The surface that this nanobody covers on its target, the oxidative damage protection protein from Gemmatimonadota, is made of helices and neighboring loops, with a mix of hydrophobic, polar and charged side chains. All structures and outcomes here are computed from predicted models of the binding interface, not measured.

The target sequence is: MEQSAEGRVSDSSTFDYRKSATVTPFECRRHPGEDRPALSAPPFKNDLGERIQRNICADCWKDWLTHQTVLMNHFGLDPRKKQSRDFLYEQLRAVLFDEGEVASVDTSQQGSIG

The starting nanobody is: QVQLQESGGGLVQAGGSLRLSCAASGRTFSTYAMGWFRQAPGKEREFVAAVLQIGGRTYYADSVKGRFTISRDNAKNTVFLQMNSLKPEDTAVYYCAGGENPLHLEDDEYYDYWGKGTQVTVSS

Co-folded model of the target and the binder:
Amino acid sequence: MEQSAEGRVSDSSTFDYRKSATVTPFECRRHPGEDRPALSAPPFKNDLGERIQRNICADCWKDWLTHQTVLMNHFGLDPRKKQSRDFLYEQLRAVLFDEGEVASVDTSQQGSIG
Amino acid sequence: QVQLQESGGGLVQAGGSLRLSCAASGRTFSTYAMGWFRQAPGKEREFVAAVLQIGGRTYYADSVKGRFTISRDNAKNTVFLQMNSLKPEDTAVYYCAGGENPLHLEDDEYYDYWGKGTQVTVSS
Repeated sequence: MEQSAEGRVSDSSTFDYRKSATVTPFECRRHPGEDRPALSAPPFKNDLGERIQRNICADCWKDWLTHQTVLMNHFGLDPRKKQSRDFLYEQLRAVLFDEGEVASVDTSQQGSIG
Repeated sequence: QVQLQESGGGLVQAGGSLRLSCAASGRTFSTYAMGWFRQAPGKEREFVAAVLQIGGRTYYADSVKGRFTISRDNAKNTVFLQMNSLKPEDTAVYYCAGGENPLHLEDDEYYDYWGKGTQVTVSS
């Protein structure tokens, strides 16, 4: 954080992402250069949720939620079971952050995940 | 925003049936996974059932599986809980809830919208 402008003193010591004064303008990693709205709060209360809020726009998050439901229907997943939750988290990272393999579903394509 | 209002609670004999309704106001009902939770006196609120926003897949707590049926009617912005073969242990306040992320469908923290609850009392 080499360019903390305007004398900010508490750039990461307080865990309140909704009120954090980050110096980096928001940009969705999936839509670079586009003016897209950020999420107003982390979708999970952990480091992954913070990462999503900082890097993924609200539109991409809604598209992910739709895709997550498609995965649950397609694979008969019960998110109350650890294996199902682990798979869904793996797919989240693969789809939103290009970390791992994207599972094959509906060949007709869901235009919101891409 | 979504506002939720439960109805259909009441007093019923063990072995009887009740049908709960949850009316949602708001333009985006179809984007929410919908669930029912219940809270008996002195106990923590617990998951009962959920239905996904897409595909209609349903999930049930083990204690109600086979006896309760959750359904939704997106045209009427309504979710239902048909409760059959009721037992005294089903006595609770039942809450309707809606959330966008079904990954944590048993975790009440991830539901964004809640009704006020409706009392169900099952006499032995």

Numbering runs sequentially along each chain, not by an antibody scheme. Every change is made in the nanobody, and each mutant is compared with the parent sequence, meaning the best design so far.

What does G55K/Y59T/P102V do? In CDR2, Gly55 grazes target Asn73, while Tyr59 lies against target Met72, Asp78 and Pro79 and hydrogen-bonds to the Leu77 backbone. Pro102 in CDR3 also meets Met72. Predicted affinity falls sharply, and no reliable binding mode emerges. Threonine may be too short to replace the aromatic ring, though the changes are not tested separately.

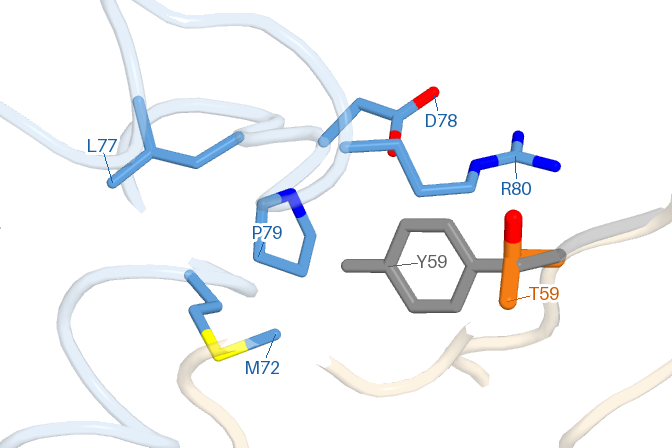
Y59T, with the old side chain gray, the new one orange, and target residues including Met72, Leu77 and Pro79 blue. Each close-up shows one of several predicted models, with close polar atoms joined by dashes; the text counts only contacts that most of the models share.

How does I54N/N101F/L105W fare? Ile54 in CDR2 contacts target Thr66 and Thr69, and its backbone bonds to Asn73. In CDR3, Asn101 touches target Leu65 and hydrogen-bonds to Gln68, while Leu105 rests on target Pro79 and Arg80. This mutant is expected to be a much weaker binder, with uncertain placement. The large aromatic rings may crowd the interface.

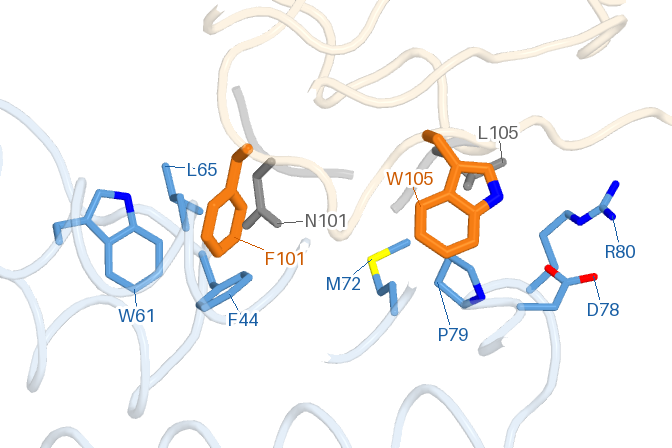
N101F and L105W near target Leu65, Pro79 and Arg80.

What follows from L52Y/H104T/L105M? Leu52 in CDR2 sits against target Thr69 and Met72, His104 in CDR3 hydrogen-bonds to target Tyr89, and Leu105 meets target Pro79 and Arg80. The combination is computed to be very unfavorable and yields no dependable complex. Extra bulk at 52 or the missing histidine could contribute.

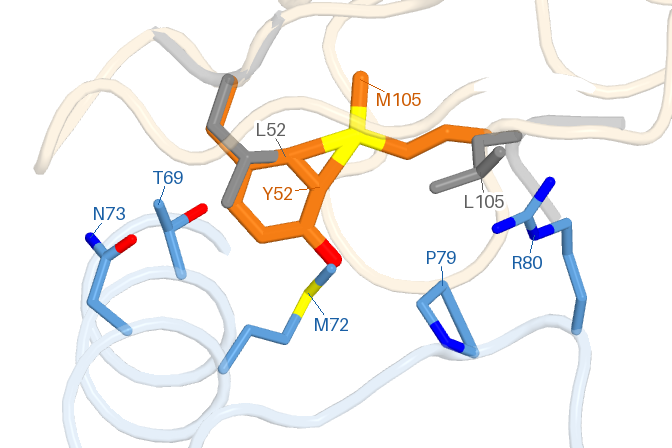
L52Y and L105M beside target Thr69, Met72, Pro79 and Arg80.

What about I54G/R57I/Y111I? Ile54 lies along target Thr66, Thr69 and Asn73, and Arg57 in CDR2 covers target Gly76. Tyr111 in CDR3 has no consistent partner. Predicted affinity falls steeply, leaving the binding geometry unresolved. Glycine may both remove packing and loosen CDR2.

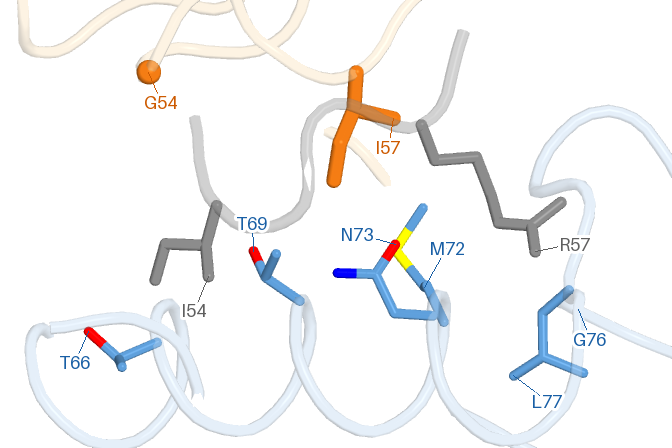
R57I and I54G with target Thr66, Thr69, Asn73 and Gly76.

What happens with R57N alone, which replaces the arginine lying over target Gly76? Predicted affinity is about the same, and the parent sequence stays. The nanobody shifts, with Asn57 brushing target Thr69, Met72 and Asn73. Binder Gln53 and Ile54 reach target Leu65, while other CDR2 contacts disappear. These gains and losses may cancel, and the arginine seems dispensable.

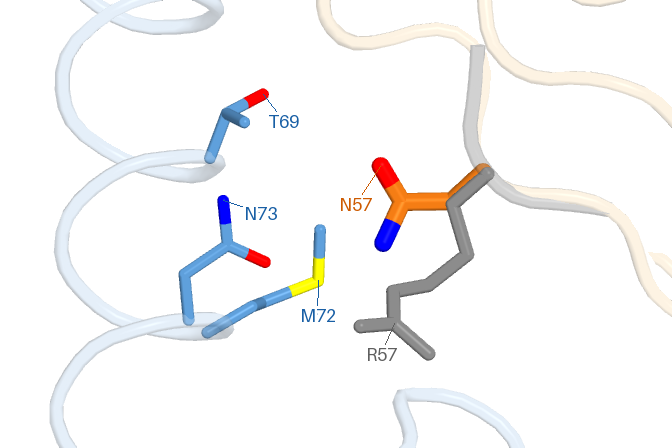
R57N near target Thr69, Met72 and Asn73.

How does the nanobody respond to L105A, which trims the side chain resting on target Pro79 and Arg80? The change is computed to be strongly unfavorable, and no trustworthy arrangement is found. This single substitution suggests that leucine's hydrophobic bulk matters, either for covering the target loop or for supporting CDR3.

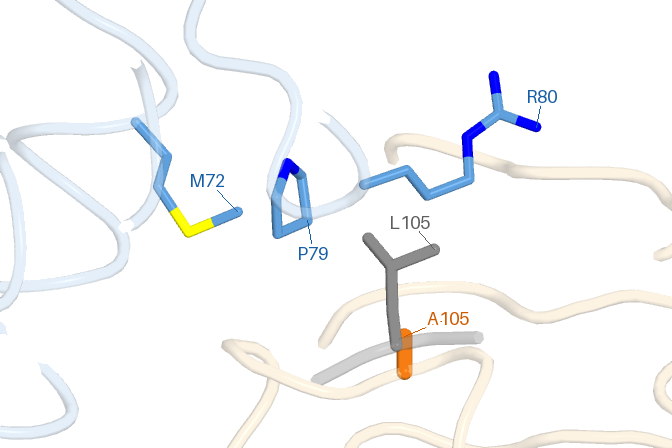
L105A with target Met72, Pro79 and Arg80.

Where does G55L/R57Y/L103P lead? Gly55 and Arg57 lie by target Asn73 and Gly76, while Leu103 in CDR3 nestles among target Phe44, Arg85, Leu88 and Tyr89. A far weaker binder is expected, and its position is uncertain. Proline probably fills this largely hydrophobic site poorly and constrains the backbone, though the CDR2 changes may also matter.

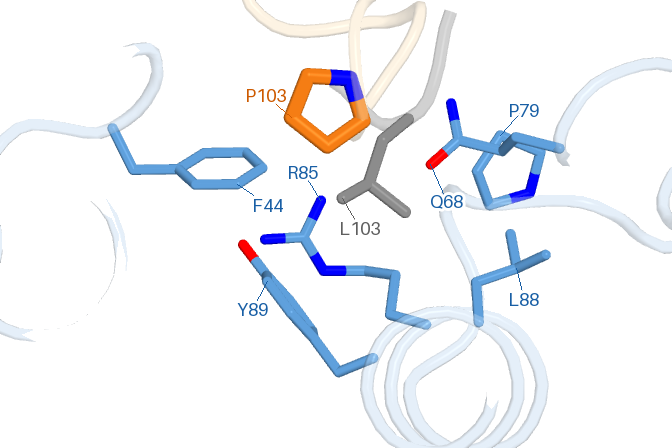
L103P among target Phe44, Arg85, Leu88 and Tyr89.

What is the effect of R57K/Y59F/H104S? Arg57 contacts target Gly76, Tyr59 combines packing with a hydrogen bond to the target's Leu77 backbone, and His104 bonds to target Tyr89. Predicted affinity falls a long way, with no credible complex to inspect. Phenylalanine lacks the hydroxyl and serine has little reach, so lost hydrogen bonds are a plausible cause.

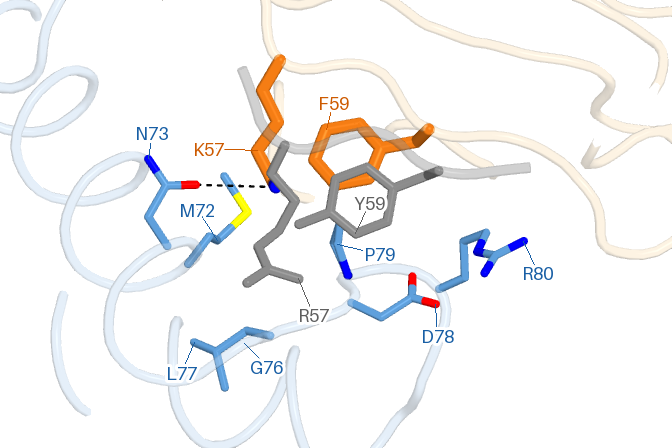
Y59F and R57K beside target Met72, Gly76, Leu77 and Pro79.

What comes of A33L, at a CDR1 position with no lasting target contact? Predicted affinity rises, and this mutant becomes the parent sequence. Leu33 makes no lasting contact either, and some interactions vanish, including the salt bridge from binder Glu106 to target Arg80. The contacts do not explain the gain, although leucine might support the binding loops from within.

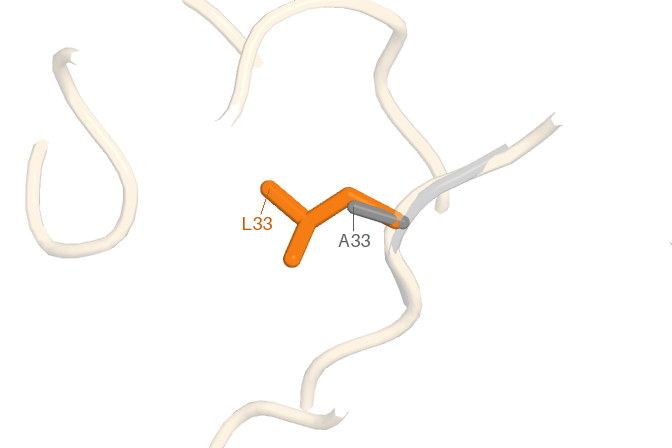
A33L, with no target residue close enough to be drawn.

How does E100Q/D108E/Y110E compare with this parent sequence? In CDR3, Glu100 skims target Leu65, Asp108 has no regular partner, and Tyr110 lightly touches target Pro43, Phe44 and Lys45. The set is computed to be highly unfavorable. Gln100 meets target Pro43 and bonds to the Ala41 backbone, Glu110 engages target Lys45, and Glu108 stays free. The nanobody shifts and trades CDR2 contacts, which may outweigh the new bonds.

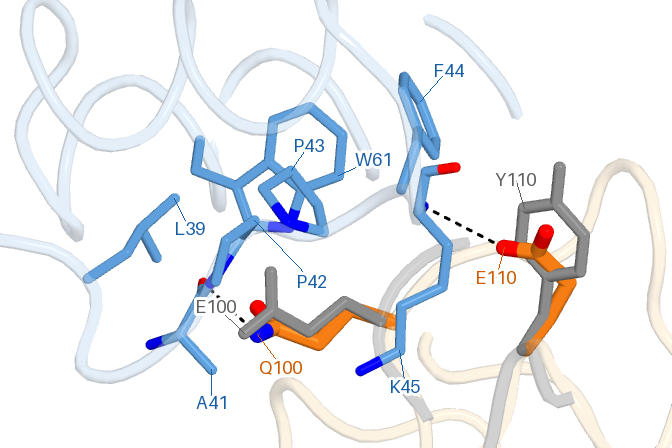
E100Q and Y110E near target Ala41, Pro43 and Lys45.

What does E100Q do by itself, at the edge of target Leu65? Predicted affinity again falls sharply. Gln100 only brushes target Leu39, Trp61 and Leu65, while binder Asn101 gains target Phe44 and the salt bridge to target Arg80 returns. These contacts offer no clear explanation, but the similar shapes of glutamate and glutamine suggest that the negative charge matters.

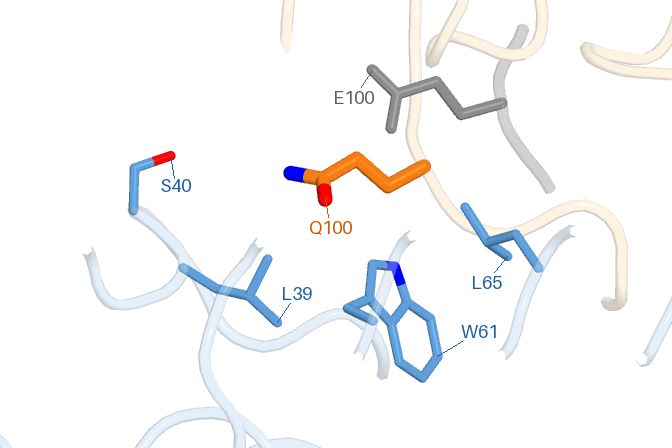
E100Q with target Leu39, Trp61 and Leu65.

And L52N/G55E/L103Q? Leu52 contacts target Thr69 and Met72, Gly55 borders target Asn73, and Leu103 occupies the site around target Phe44 and Leu88. The mutant is expected to be a much weaker binder and cannot be placed reliably. Polar amides are probably poor substitutes for leucines on these greasy surfaces.

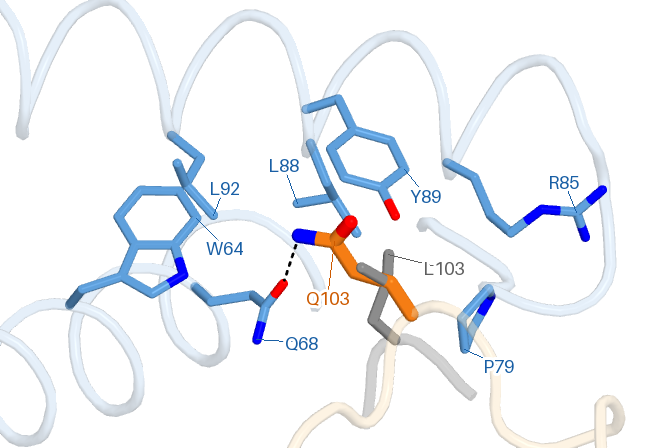
L103Q among target Arg85, Leu88 and Tyr89.

What results from R57N/N101V/P102R? Arg57 covers target Gly76 and now bonds to the Asn73 backbone, Asn101 engages target Leu65 and Gln68, and Pro102 rests on target Met72. There is a large fall in predicted affinity. Asn57 scarcely reaches Asn73, Val101 meets target Pro43 and Phe44, and Arg102 bonds to target Thr69 and the Leu65 backbone. These contacts apparently cannot replace the Gln68 bond and the lost packing around Met72.

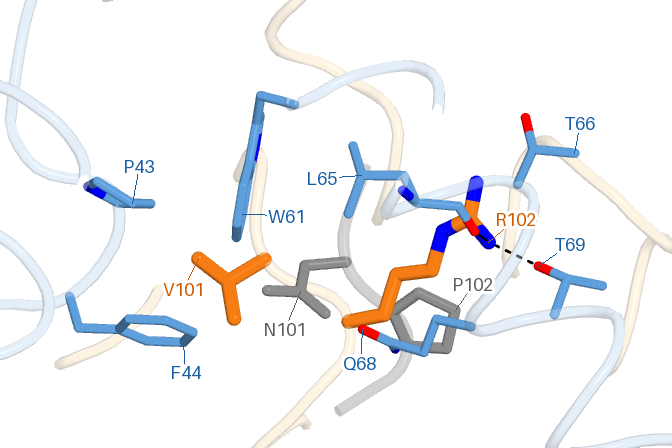
P102R and N101V near target Phe44, Leu65, Gln68 and Thr69.

How does R57L/P102N/E106P turn out? Arg57 meets target Asn73 and Gly76, Pro102 touches target Met72, and Glu106 in CDR3 leans on target Arg80. It is computed to be unfavorable. In a shifted complex, Asn102 contacts target Leu65 and bonds through its backbone to Gln68, while Leu57 and Pro106 merely graze the target. Binder Leu52 also leaves Met72, so poorer coverage of that methionine may contribute.

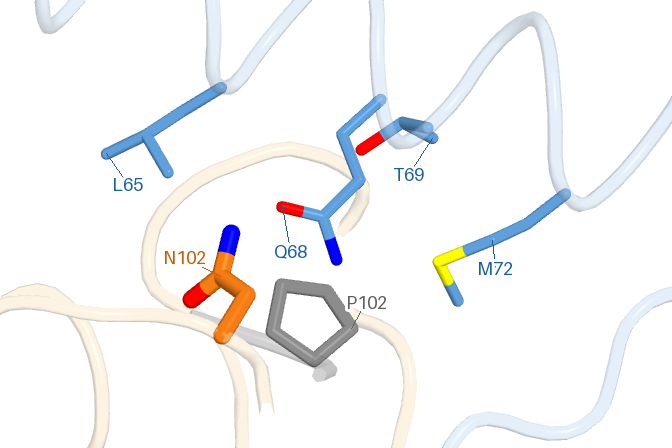
P102N beside target Leu65, Gln68 and Met72.

What happens with G99D/Y110E/Y111I in CDR3? Gly99 and Tyr111 lack persistent contacts, and Tyr110 skims target Pro43, Phe44 and Lys45. A stronger binder is expected, and all three changes join A33L in the parent sequence. Glu110 lies against Phe44 and Lys45 and bonds to the lysine's backbone, while Asp99 and Ile111 have no regular partners. Binder Phe47, Pro102 and Leu103 gain packing as Leu52 and Leu105 lose some. An acid may suit the nearby lysine, but Y110E also appeared in an unfavorable mutant alongside E100Q, and it is never isolated.

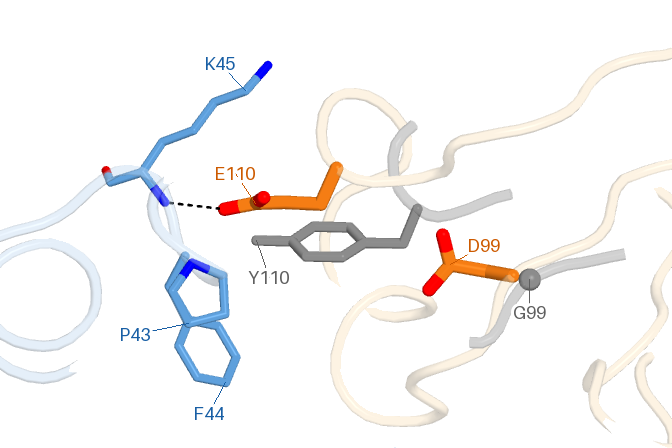
Y110E and G99D with target Pro43, Phe44 and Lys45.

What does I54S/R57N/D112E bring? Ile54 touches target Thr69, Arg57 covers target Gly76, and both bond with target Asn73. Asp112 in CDR3 has no stable contact. Predicted affinity rises, and these changes are carried forward. Asn57 hydrogen-bonds to Asn73, whereas Ser54 and Glu112 make no sustained contact. Binder Glu106 regains its salt bridge to target Arg80, although Tyr59 loses its bond to target Leu77. Since R57N alone was neutral earlier, the benefit probably depends on the other changes or the altered parent sequence.

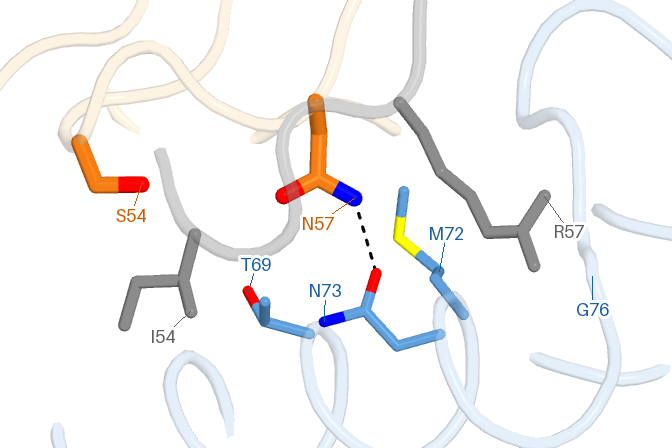
R57N and I54S near target Thr69, Asn73 and Gly76.

How does L52D/Y59N/E109Q behave? Leu52 now just brushes target Met72, Tyr59 spans target Met72, Asp78 and Pro79, and the backbone of Glu109 in CDR3 bonds to target Lys45. The mutant is computed to be very unfavorable, with no convincing bound arrangement. Replacing hydrophobic side chains near Met72 with small polar or charged ones is a likely cost.

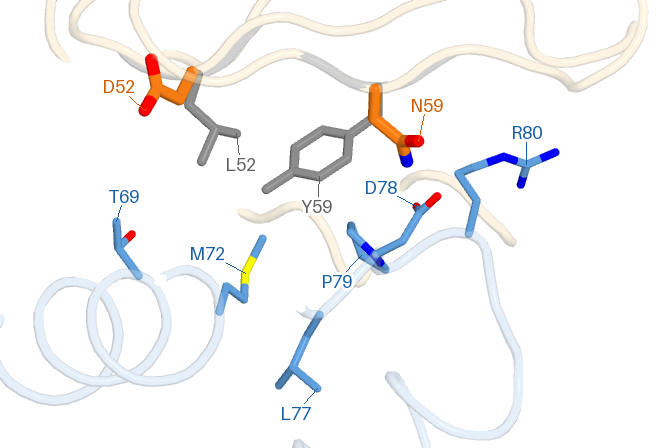
Y59N and L52D beside target Met72, Asp78 and Pro79.

What about L103I/L105R/E110F? Leu103 sits among target Phe44, Gln68, Arg85, Leu88 and Tyr89, the Leu105 backbone bonds to target Arg80, and Glu110 engages target Phe44 and Lys45. Predicted affinity falls steeply, and the geometry is uncertain. Isoleucine's branching may fit poorly, arginine may repel Arg80, and phenylalanine removes an acid beside Lys45.

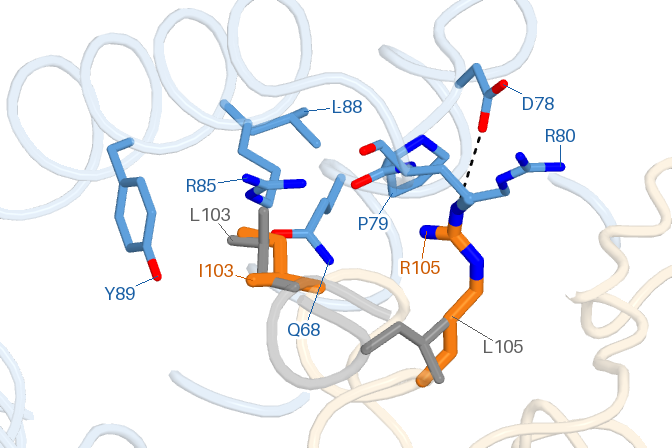
L103I and L105R with target Arg80, Arg85, Leu88 and Tyr89.

The best design overall carries A33L/I54S/R57N/G99D/Y110E/Y111I/D112E. It is expected to be a far stronger binder than the starting nanobody, and its interface is predicted with confidence.

Its sequence is: QVQLQESGGGLVQAGGSLRLSCAASGRTFSTYLMGWFRQAPGKEREFVAAVLQSGGNTYYADSVKGRFTISRDNAKNTVFLQMNSLKPEDTAVYYCAGDENPLHLEDDEEIEYWGKGTQVTVSS

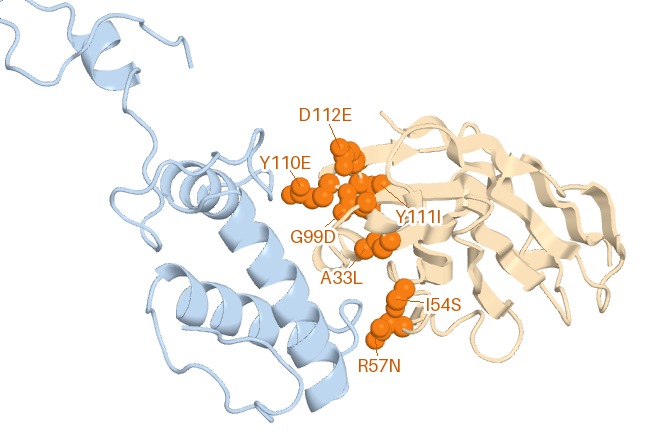
The whole final complex, with the target pale blue, the binder pale orange, and side chains that differ from the start as orange spheres.

Against this target, the predictions favor a hydrophobic center on the binder: Leu103 in the site around target Phe44, Leu88 and Tyr89, with Tyr59 and Pro102 over target Met72 and Pro79. Single changes support keeping leucine at 105 and glutamate at 100, which in the best design hydrogen-bonds to target Trp61. They also support leucine at 33, despite its lack of steady target contact.

Around that center, the favored design places amides at 57 and 101 to bond with target Asn73 and Gln68, and His104 against target Pro43 and Phe44. Acids face the basic patches, with Glu106 bridging to target Arg80 and Arg85 and Glu110 lying beside target Lys45. The predictions argue against shrinking Leu105 to alanine or neutralizing Glu100. Less certainly, because the changes came in groups, they also disfavor replacing Tyr59, Pro102 or Leu103, or putting a positive charge next to target Arg80.